User: The target is a RING-type domain-containing protein from Thermoprotei.

Target sequence: MSCEICGLKQAEYTCRICGRRVCSEDYDYEERVCLVCKHTLCQICRRQLSIATCKYCRRAACEDCLIQVSLHEYVCVECYRRIHGGRE

Starting binder: NLRKELYEEIKAFHLEAFDFVEESVEEILEKGERKELIIEVLGYTFYAILYLDKDGNFRSQLRIVNPNGNEILKLKIVSKSKKKKLLSN

Every structure here, and every gain, loss or tie in binding, is computed rather than measured.

The first variant is H14K. His14, in the binder's first helix, rests against target Thr40. How does this replacement rate for binding?

Expert: Harmful, according to the prediction, so His14 stays. Lys14 still touches Thr40 and adds a hydrogen bond to the backbone of target His39. That bond may not repay the cost of holding a long, flexible chain where a compact ring sat.

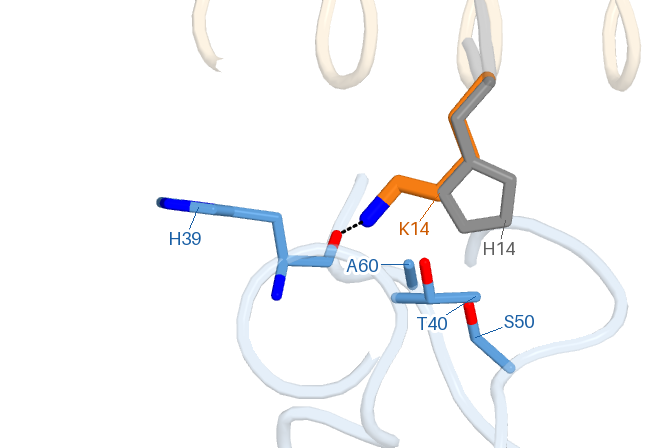
H14K, with the old side chain in gray, the new one in orange, and target His39, Thr40, Ser50 and Ala60 in blue. In every panel, a dashed line is a polar contact in that particular model; the discussion ignores those that don't recur across predictions.

User: On the same helix, Phe18 lies against target Ile51, Ala52 and Thr53. Is the F18Q variant worth pursuing?

Expert: No, it is predicted to bind worse. Gln18 touches Ala52 and hydrogen-bonds to Thr53 but leaves Ile51. Binder His14 also loses target Thr40, and binder Val25 loses target His72. Polar bonds seem a poor substitute for the ring's broad nonpolar face.

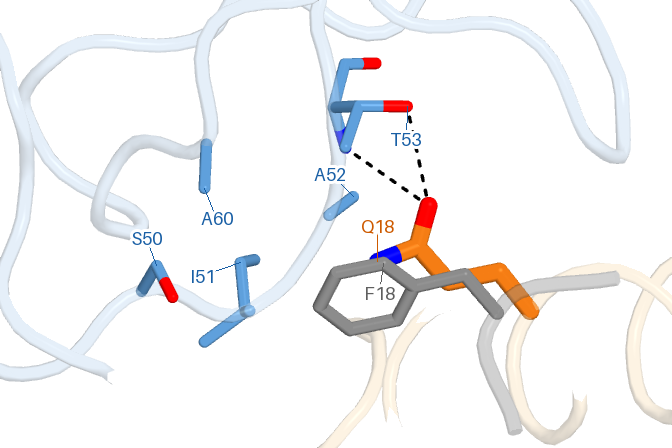
F18Q beside target Ser50, Ile51, Ala52 and Thr53.

User: Glu71, in a binder loop, hydrogen-bonds through its backbone to target Arg20. Does E71F undermine what the parent sequence does well?

Expert: Yes, it weakens the modelled binding. The backbone bond survives, so the contacts don't explain the loss. Possibly an acidic side chain suits the neighborhood of a positive arginine better than an oily ring does.

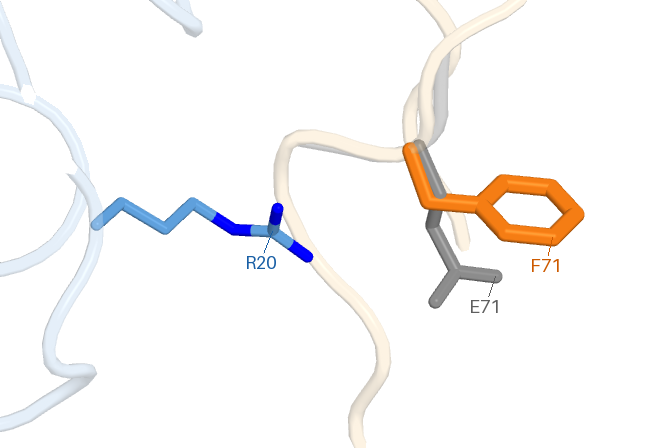
E71F beside target Arg20.

User: Leu37, in the binder's first strand, has no lasting contact with the target. What is the net effect of L37I?

Expert: A net gain in predicted binding, and L37I joins the parent sequence. Ile37 makes no lasting contact either, so the benefit is presumably indirect. Isoleucine branches next to the backbone and favors strands, which may steady the binder's sheet.

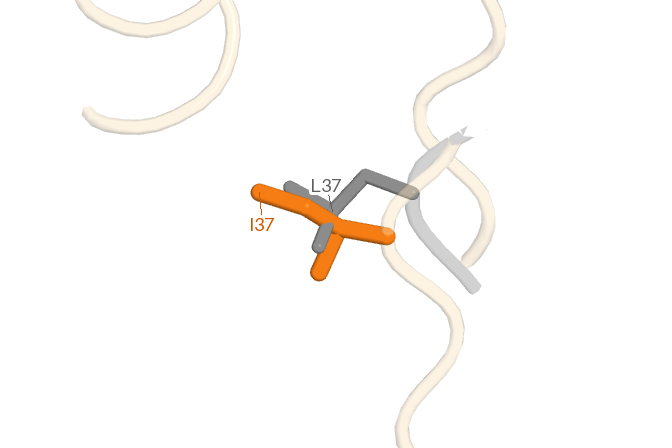
L37I, with no target residue near enough to draw.

User: Lys74, in the binder's fourth strand, also lacks a regular partner on the target. Rate K74R as a modification.

Expert: Neutral in the predictions, so Lys74 is kept. Arg74 finds no partner either, and exchanging positive side chains that don't engage the target probably changes little.

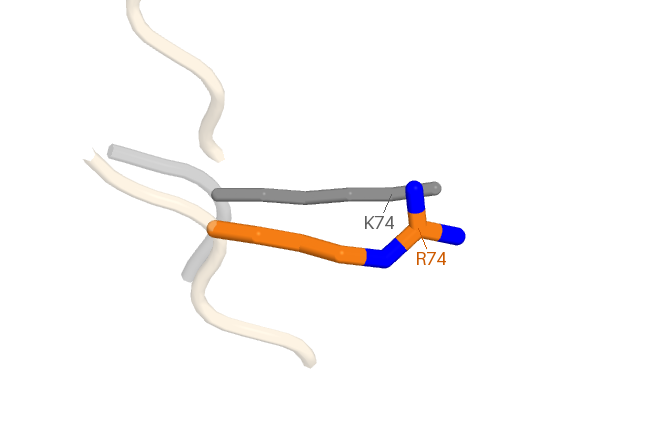
K74R, with no target residue within drawing range.

User: In the current parent sequence, Phe18 covers target Ser50, Ile51, Ala52 and Thr53. Is F18V worth pursuing for binding?

Expert: No, it is expected to bind far worse. The variant cannot be placed reliably on the target, so its contacts are unknown. Valine is nonpolar but probably too short to span this patch.

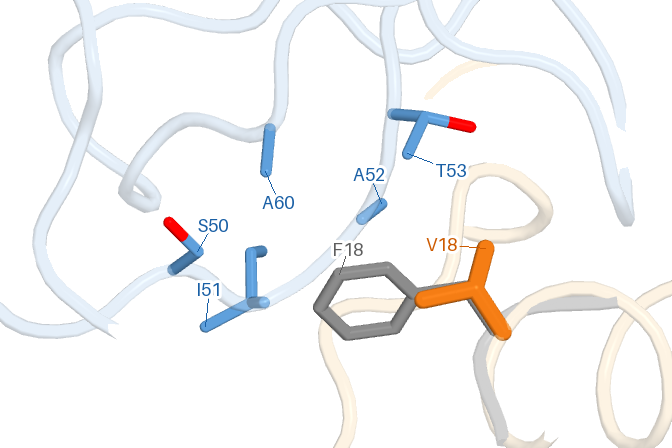
F18V laid onto the parent sequence's pose, near target Ser50, Ile51, Ala52 and Thr53.

User: Ile72, in the binder's fourth strand, presses on target Ile5, and its backbone hydrogen-bonds to target Arg20. Does I72L undermine the parent sequence?

Expert: Yes, predicted binding falls. Leu72 only grazes target Glu4 and Arg20. Binder Leu73 loses target Val36, though binder Arg3 gains contact with target Asp26. Since leucine is just as large, isoleucine's branching is probably what seats this strand.

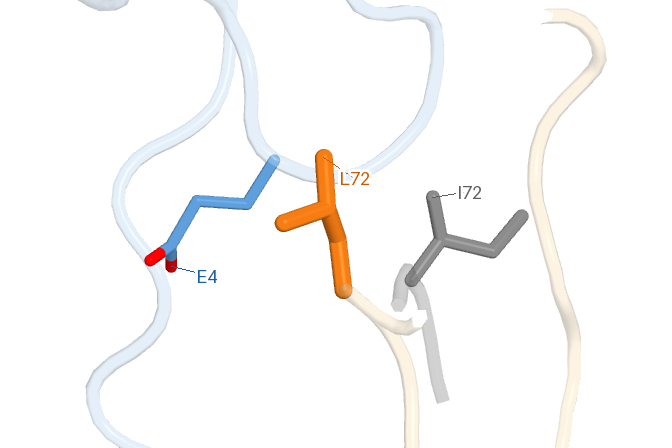
I72L near target Glu4, with the old binder laid onto the new pose.

User: Glu22, in the binder's first helix, leans on target His72. What is the net effect of E22A?

Expert: Essentially none on computed binding, and Glu22 stays. Ala22 hardly reaches His72, which suggests that this contact contributes little.

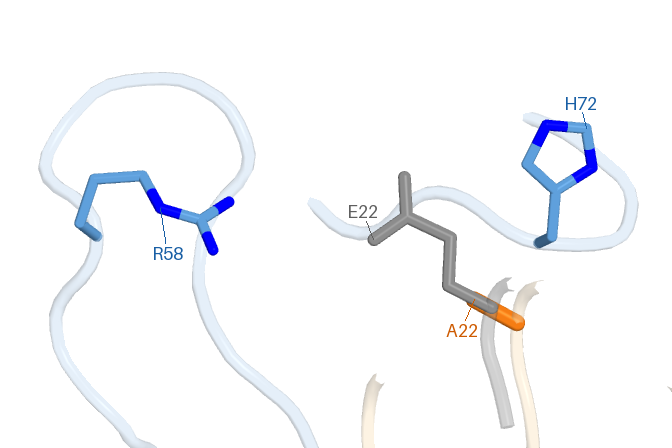
E22A with target Arg58 and His72.

User: Leu73, in the binder's fourth strand, sits against target Val36. Rate the replacement L73E.

Expert: Very harmful, the prediction says. Glu73 still touches Val36, but it puts a negative charge against a nonpolar side chain. Stripping water from that charge is probably costly, so keeping a contact need not mean keeping its value.

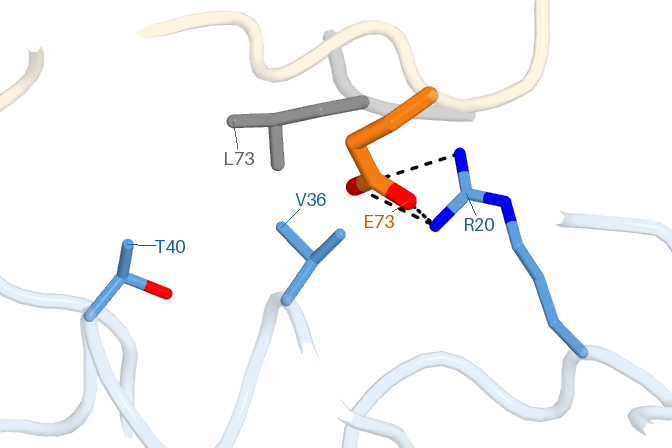
L73E with target Arg20, Val36 and Thr40.

User: Tyr7, in the binder's first helix, hydrogen-bonds to target Asp26 and nestles against Leu35, Val36 and His39 of the target. Is Y7D worth pursuing?

Expert: No, its modelled binding is far weaker. Asp7 touches Leu35 and His39 and hydrogen-bonds to the latter, but gives up Asp26 and Val36. Binder Ile10 now meets target Leu35, Val36 and His39, while binder Glu22 loses target His72. A short acid apparently cannot replace a ring that both covers nonpolar surface and carries a hydroxyl out to Asp26.

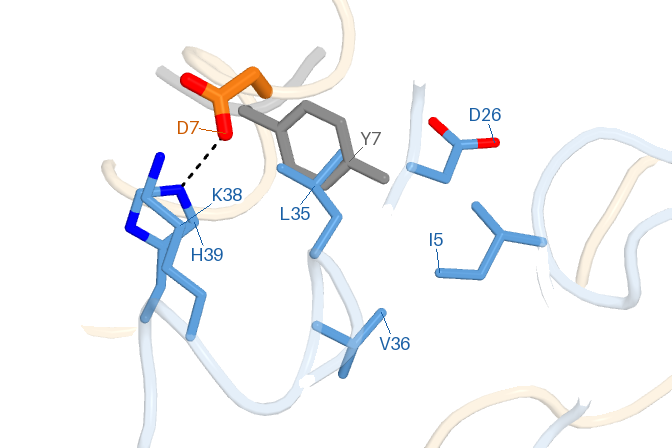
Y7D among target Asp26, Leu35, Val36 and His39.

User: H14T replaces the binder histidine that touches target Thr40. Does it undermine what the parent sequence achieves?

Expert: No, it is predicted to keep pace, though it isn't carried forward. Thr14 holds the Thr40 contact, and binder Arg3 settles against target Asp26. Taken with the lysine result, this suggests that a compact polar side chain is enough here.

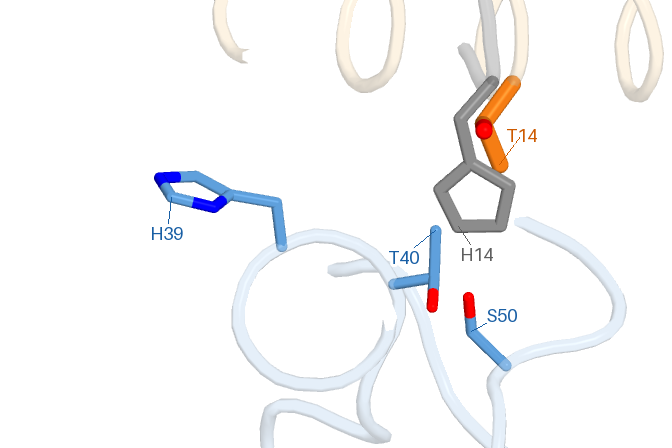
H14T with target His39, Thr40 and Ser50.

User: Leu86, in the loop near the binder's C-terminus, touches target Leu71. What is the net effect of L86F?

Expert: No clear change in expected binding, so Leu86 remains. Phe86 spreads across target Gln68, Val69, Ser70 and Leu71. The wider contact may be too shallow, or the tail too mobile, to add much.

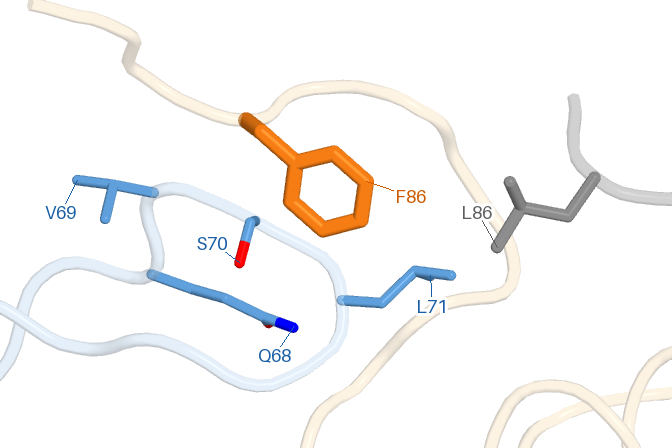
L86F by target Gln68, Val69, Ser70 and Leu71, with the old binder laid onto the new pose.

User: Back at binder Leu73, against target Val36, how does L73I rate?

Expert: Harmful, by the computed estimate. Ile73 still meets Val36. Binder Arg3 gains contact with target Asp26, but binder Phe18 slips off target Ser50. Nonpolar character alone seems insufficient, and the different branching may shift how the binder sits.

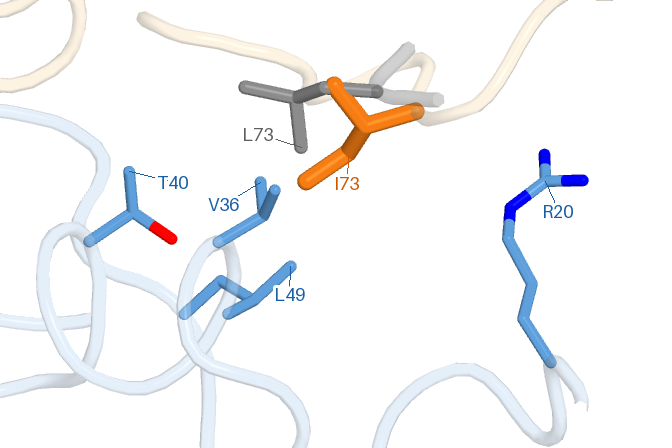
L73I with target Arg20, Val36, Thr40 and Leu49.

User: F18W enlarges the binder ring lying across target Ser50 to Thr53. Is that variant worth pursuing?

Expert: No, it is predicted to bind less well. Trp18 keeps Ile51, Ala52 and Thr53 but not Ser50, which hydrogen-bonds to binder His14. Binder Arg3 and Leu87 gain contact with target Asp26 and Val69, respectively. Alongside glutamine and valine, this suggests that the patch prefers a nonpolar group of phenylalanine's size and shape.

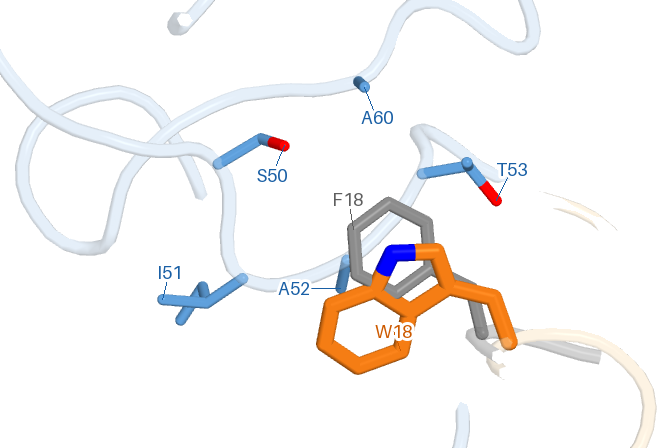
F18W beside target Ser50, Ile51, Ala52 and Thr53.

User: Ser79, in the binder's fourth strand, hydrogen-bonds to target Gln68. Does S79I undermine what the parent sequence does well?

Expert: No, it builds on it with better predicted binding, and S79I joins L37I in the parent sequence. Ile79 trades the hydrogen bond for contact with target Leu71. Binder Phe58 also reaches that leucine, while binder Leu29 lets go. Covering a nonpolar side chain is probably worth more than a bond that water can replace, and isoleucine's liking for strands may help.

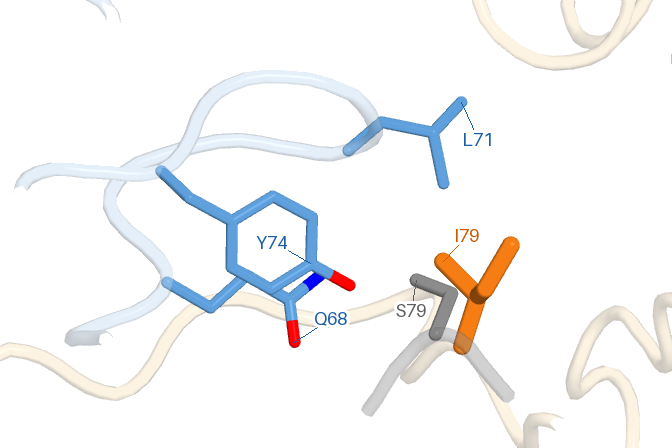
S79I with target Gln68, Leu71 and Tyr74.

User: L73D replaces the binder leucine resting on target Val36. What is its net effect on the new parent sequence?

Expert: A large net loss in modelled binding. Asp73 still touches Val36, but binder His14 loses target Ser50, and binder Tyr44 loses its hydrogen bond to the backbone of target Ile5. Binder Asp19 gains a salt bridge with target Arg58, and binder Glu26 and Leu29 reach target Leu71, without making up the difference. As with glutamate, charge in a nonpolar site is the likely problem.

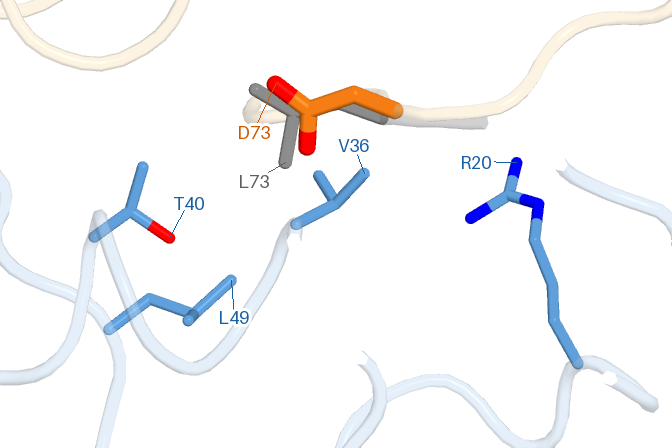
L73D with target Arg20, Val36, Thr40 and Leu49.

User: Phe58, in the binder's third strand, now lies against target Leu71. Rate F58M.

Expert: Neutral, as far as the prediction goes, so Phe58 stays. Met58 has no persistent target contact, and binder Ile79 also leaves Leu71. Meanwhile binder Glu26 meets that leucine and binder Lys80 meets target Gln68, so this region may allow several comparable arrangements.

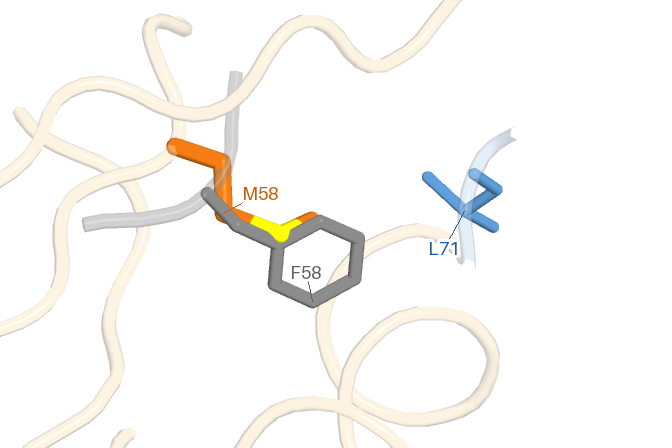
F58M near target Leu71.

User: Y7R replaces the binder tyrosine that bonds to target Asp26 and covers target Leu35, Val36 and His39. Is it worth pursuing?

Expert: No, computed binding drops sharply. Arg7 touches Leu35 and His39, loses Val36, and makes no bond to Asp26 despite their opposite charges. Binder His14 keeps only an altered hydrogen bond to target Ser50, and binder Leu29 takes over from Phe58 on target Leu71. Tyrosine's rigid shape and hydroxyl seem to offer something that neither charged replacement does.

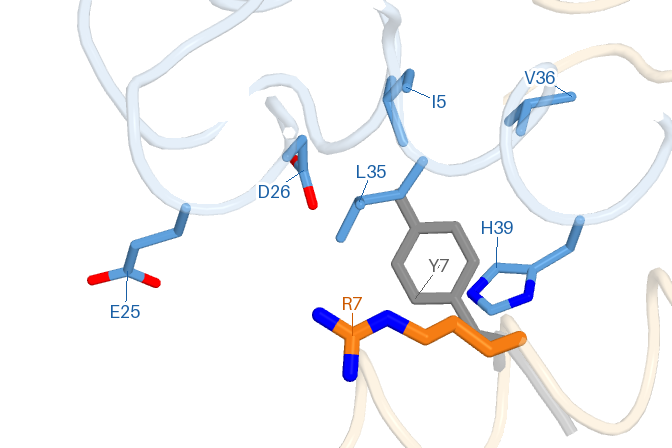
Y7R among target Glu25, Asp26, Leu35, Val36 and His39.

User: Lys11, in the binder's first helix, lies along target His39. Does K11R undermine the parent sequence?

Expert: Yes, it is expected to weaken binding, so Lys11 stays. Arg11 touches the same histidine, leaving the loss unexplained by the contacts.

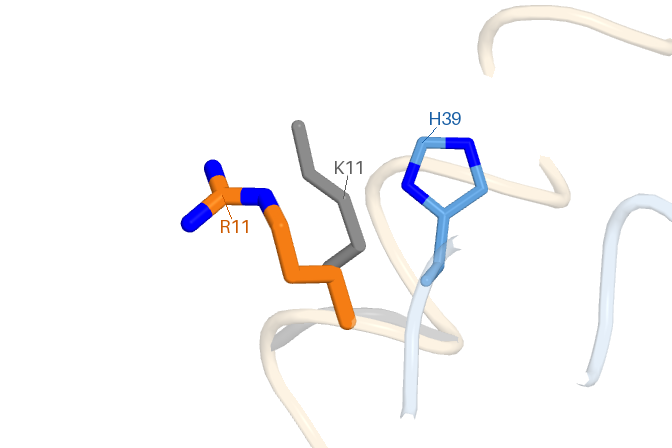
K11R beside target His39.

User: Which design comes out best overall?

Expert: The one carrying L37I and S79I, which is predicted to bind far better than the starting binder and has a confidently modelled interface.

Final sequence: NLRKELYEEIKAFHLEAFDFVEESVEEILEKGERKEIIIEVLGYTFYAILYLDKDGNFRSQLRIVNPNGNEILKLKIVIKSKKKKLLSN

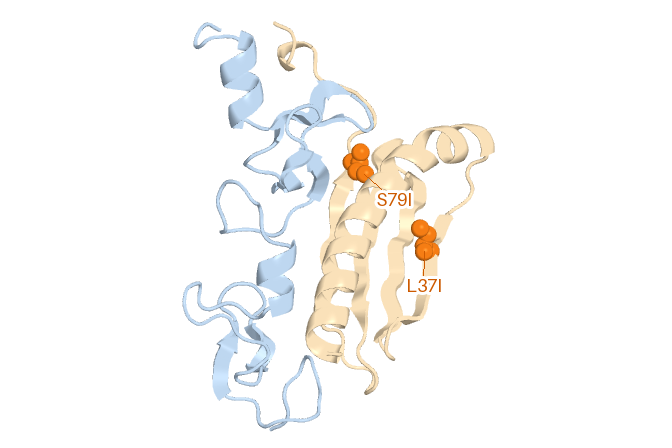
The final complex, with the target in pale blue, the binder in pale orange, and binder Ile37 and Ile79 as orange spheres.

User: What does this target want from a binder?

Expert: The predictions favor closely fitted aromatic and nonpolar side chains on the binder's first helix and fourth strand. On the helix, they favor Tyr7 to link target Asp26 with the Leu35, Val36 and His39 surface, and Phe18 to cover target Ser50 to Thr53. Between these, binder position 11 prefers lysine to arginine, and position 14 accepts histidine or threonine better than lysine.

On the strand, they favor binder Ile72 against target Ile5, binder Leu73 against target Val36, and binder Ile79 against target Leu71. Binder Ile37 appears to help indirectly. Binder Tyr44 and Asn66 hydrogen-bond to the target backbone around Ile5, and binder Leu75 and Ile77 touch target Leu49 and Ile51, but no variant tests their importance. Binder positions 22, 58, 74 and 86 tolerate the replacements tried, with no predicted gain.

The predictions argue most strongly against an acid at binder position 73, a charged residue at 7, or a side chain as small as valine at 18. They also disfavor glutamine or tryptophan at 18, phenylalanine at 71, and even exchanging leucine and isoleucine at 72 or 73.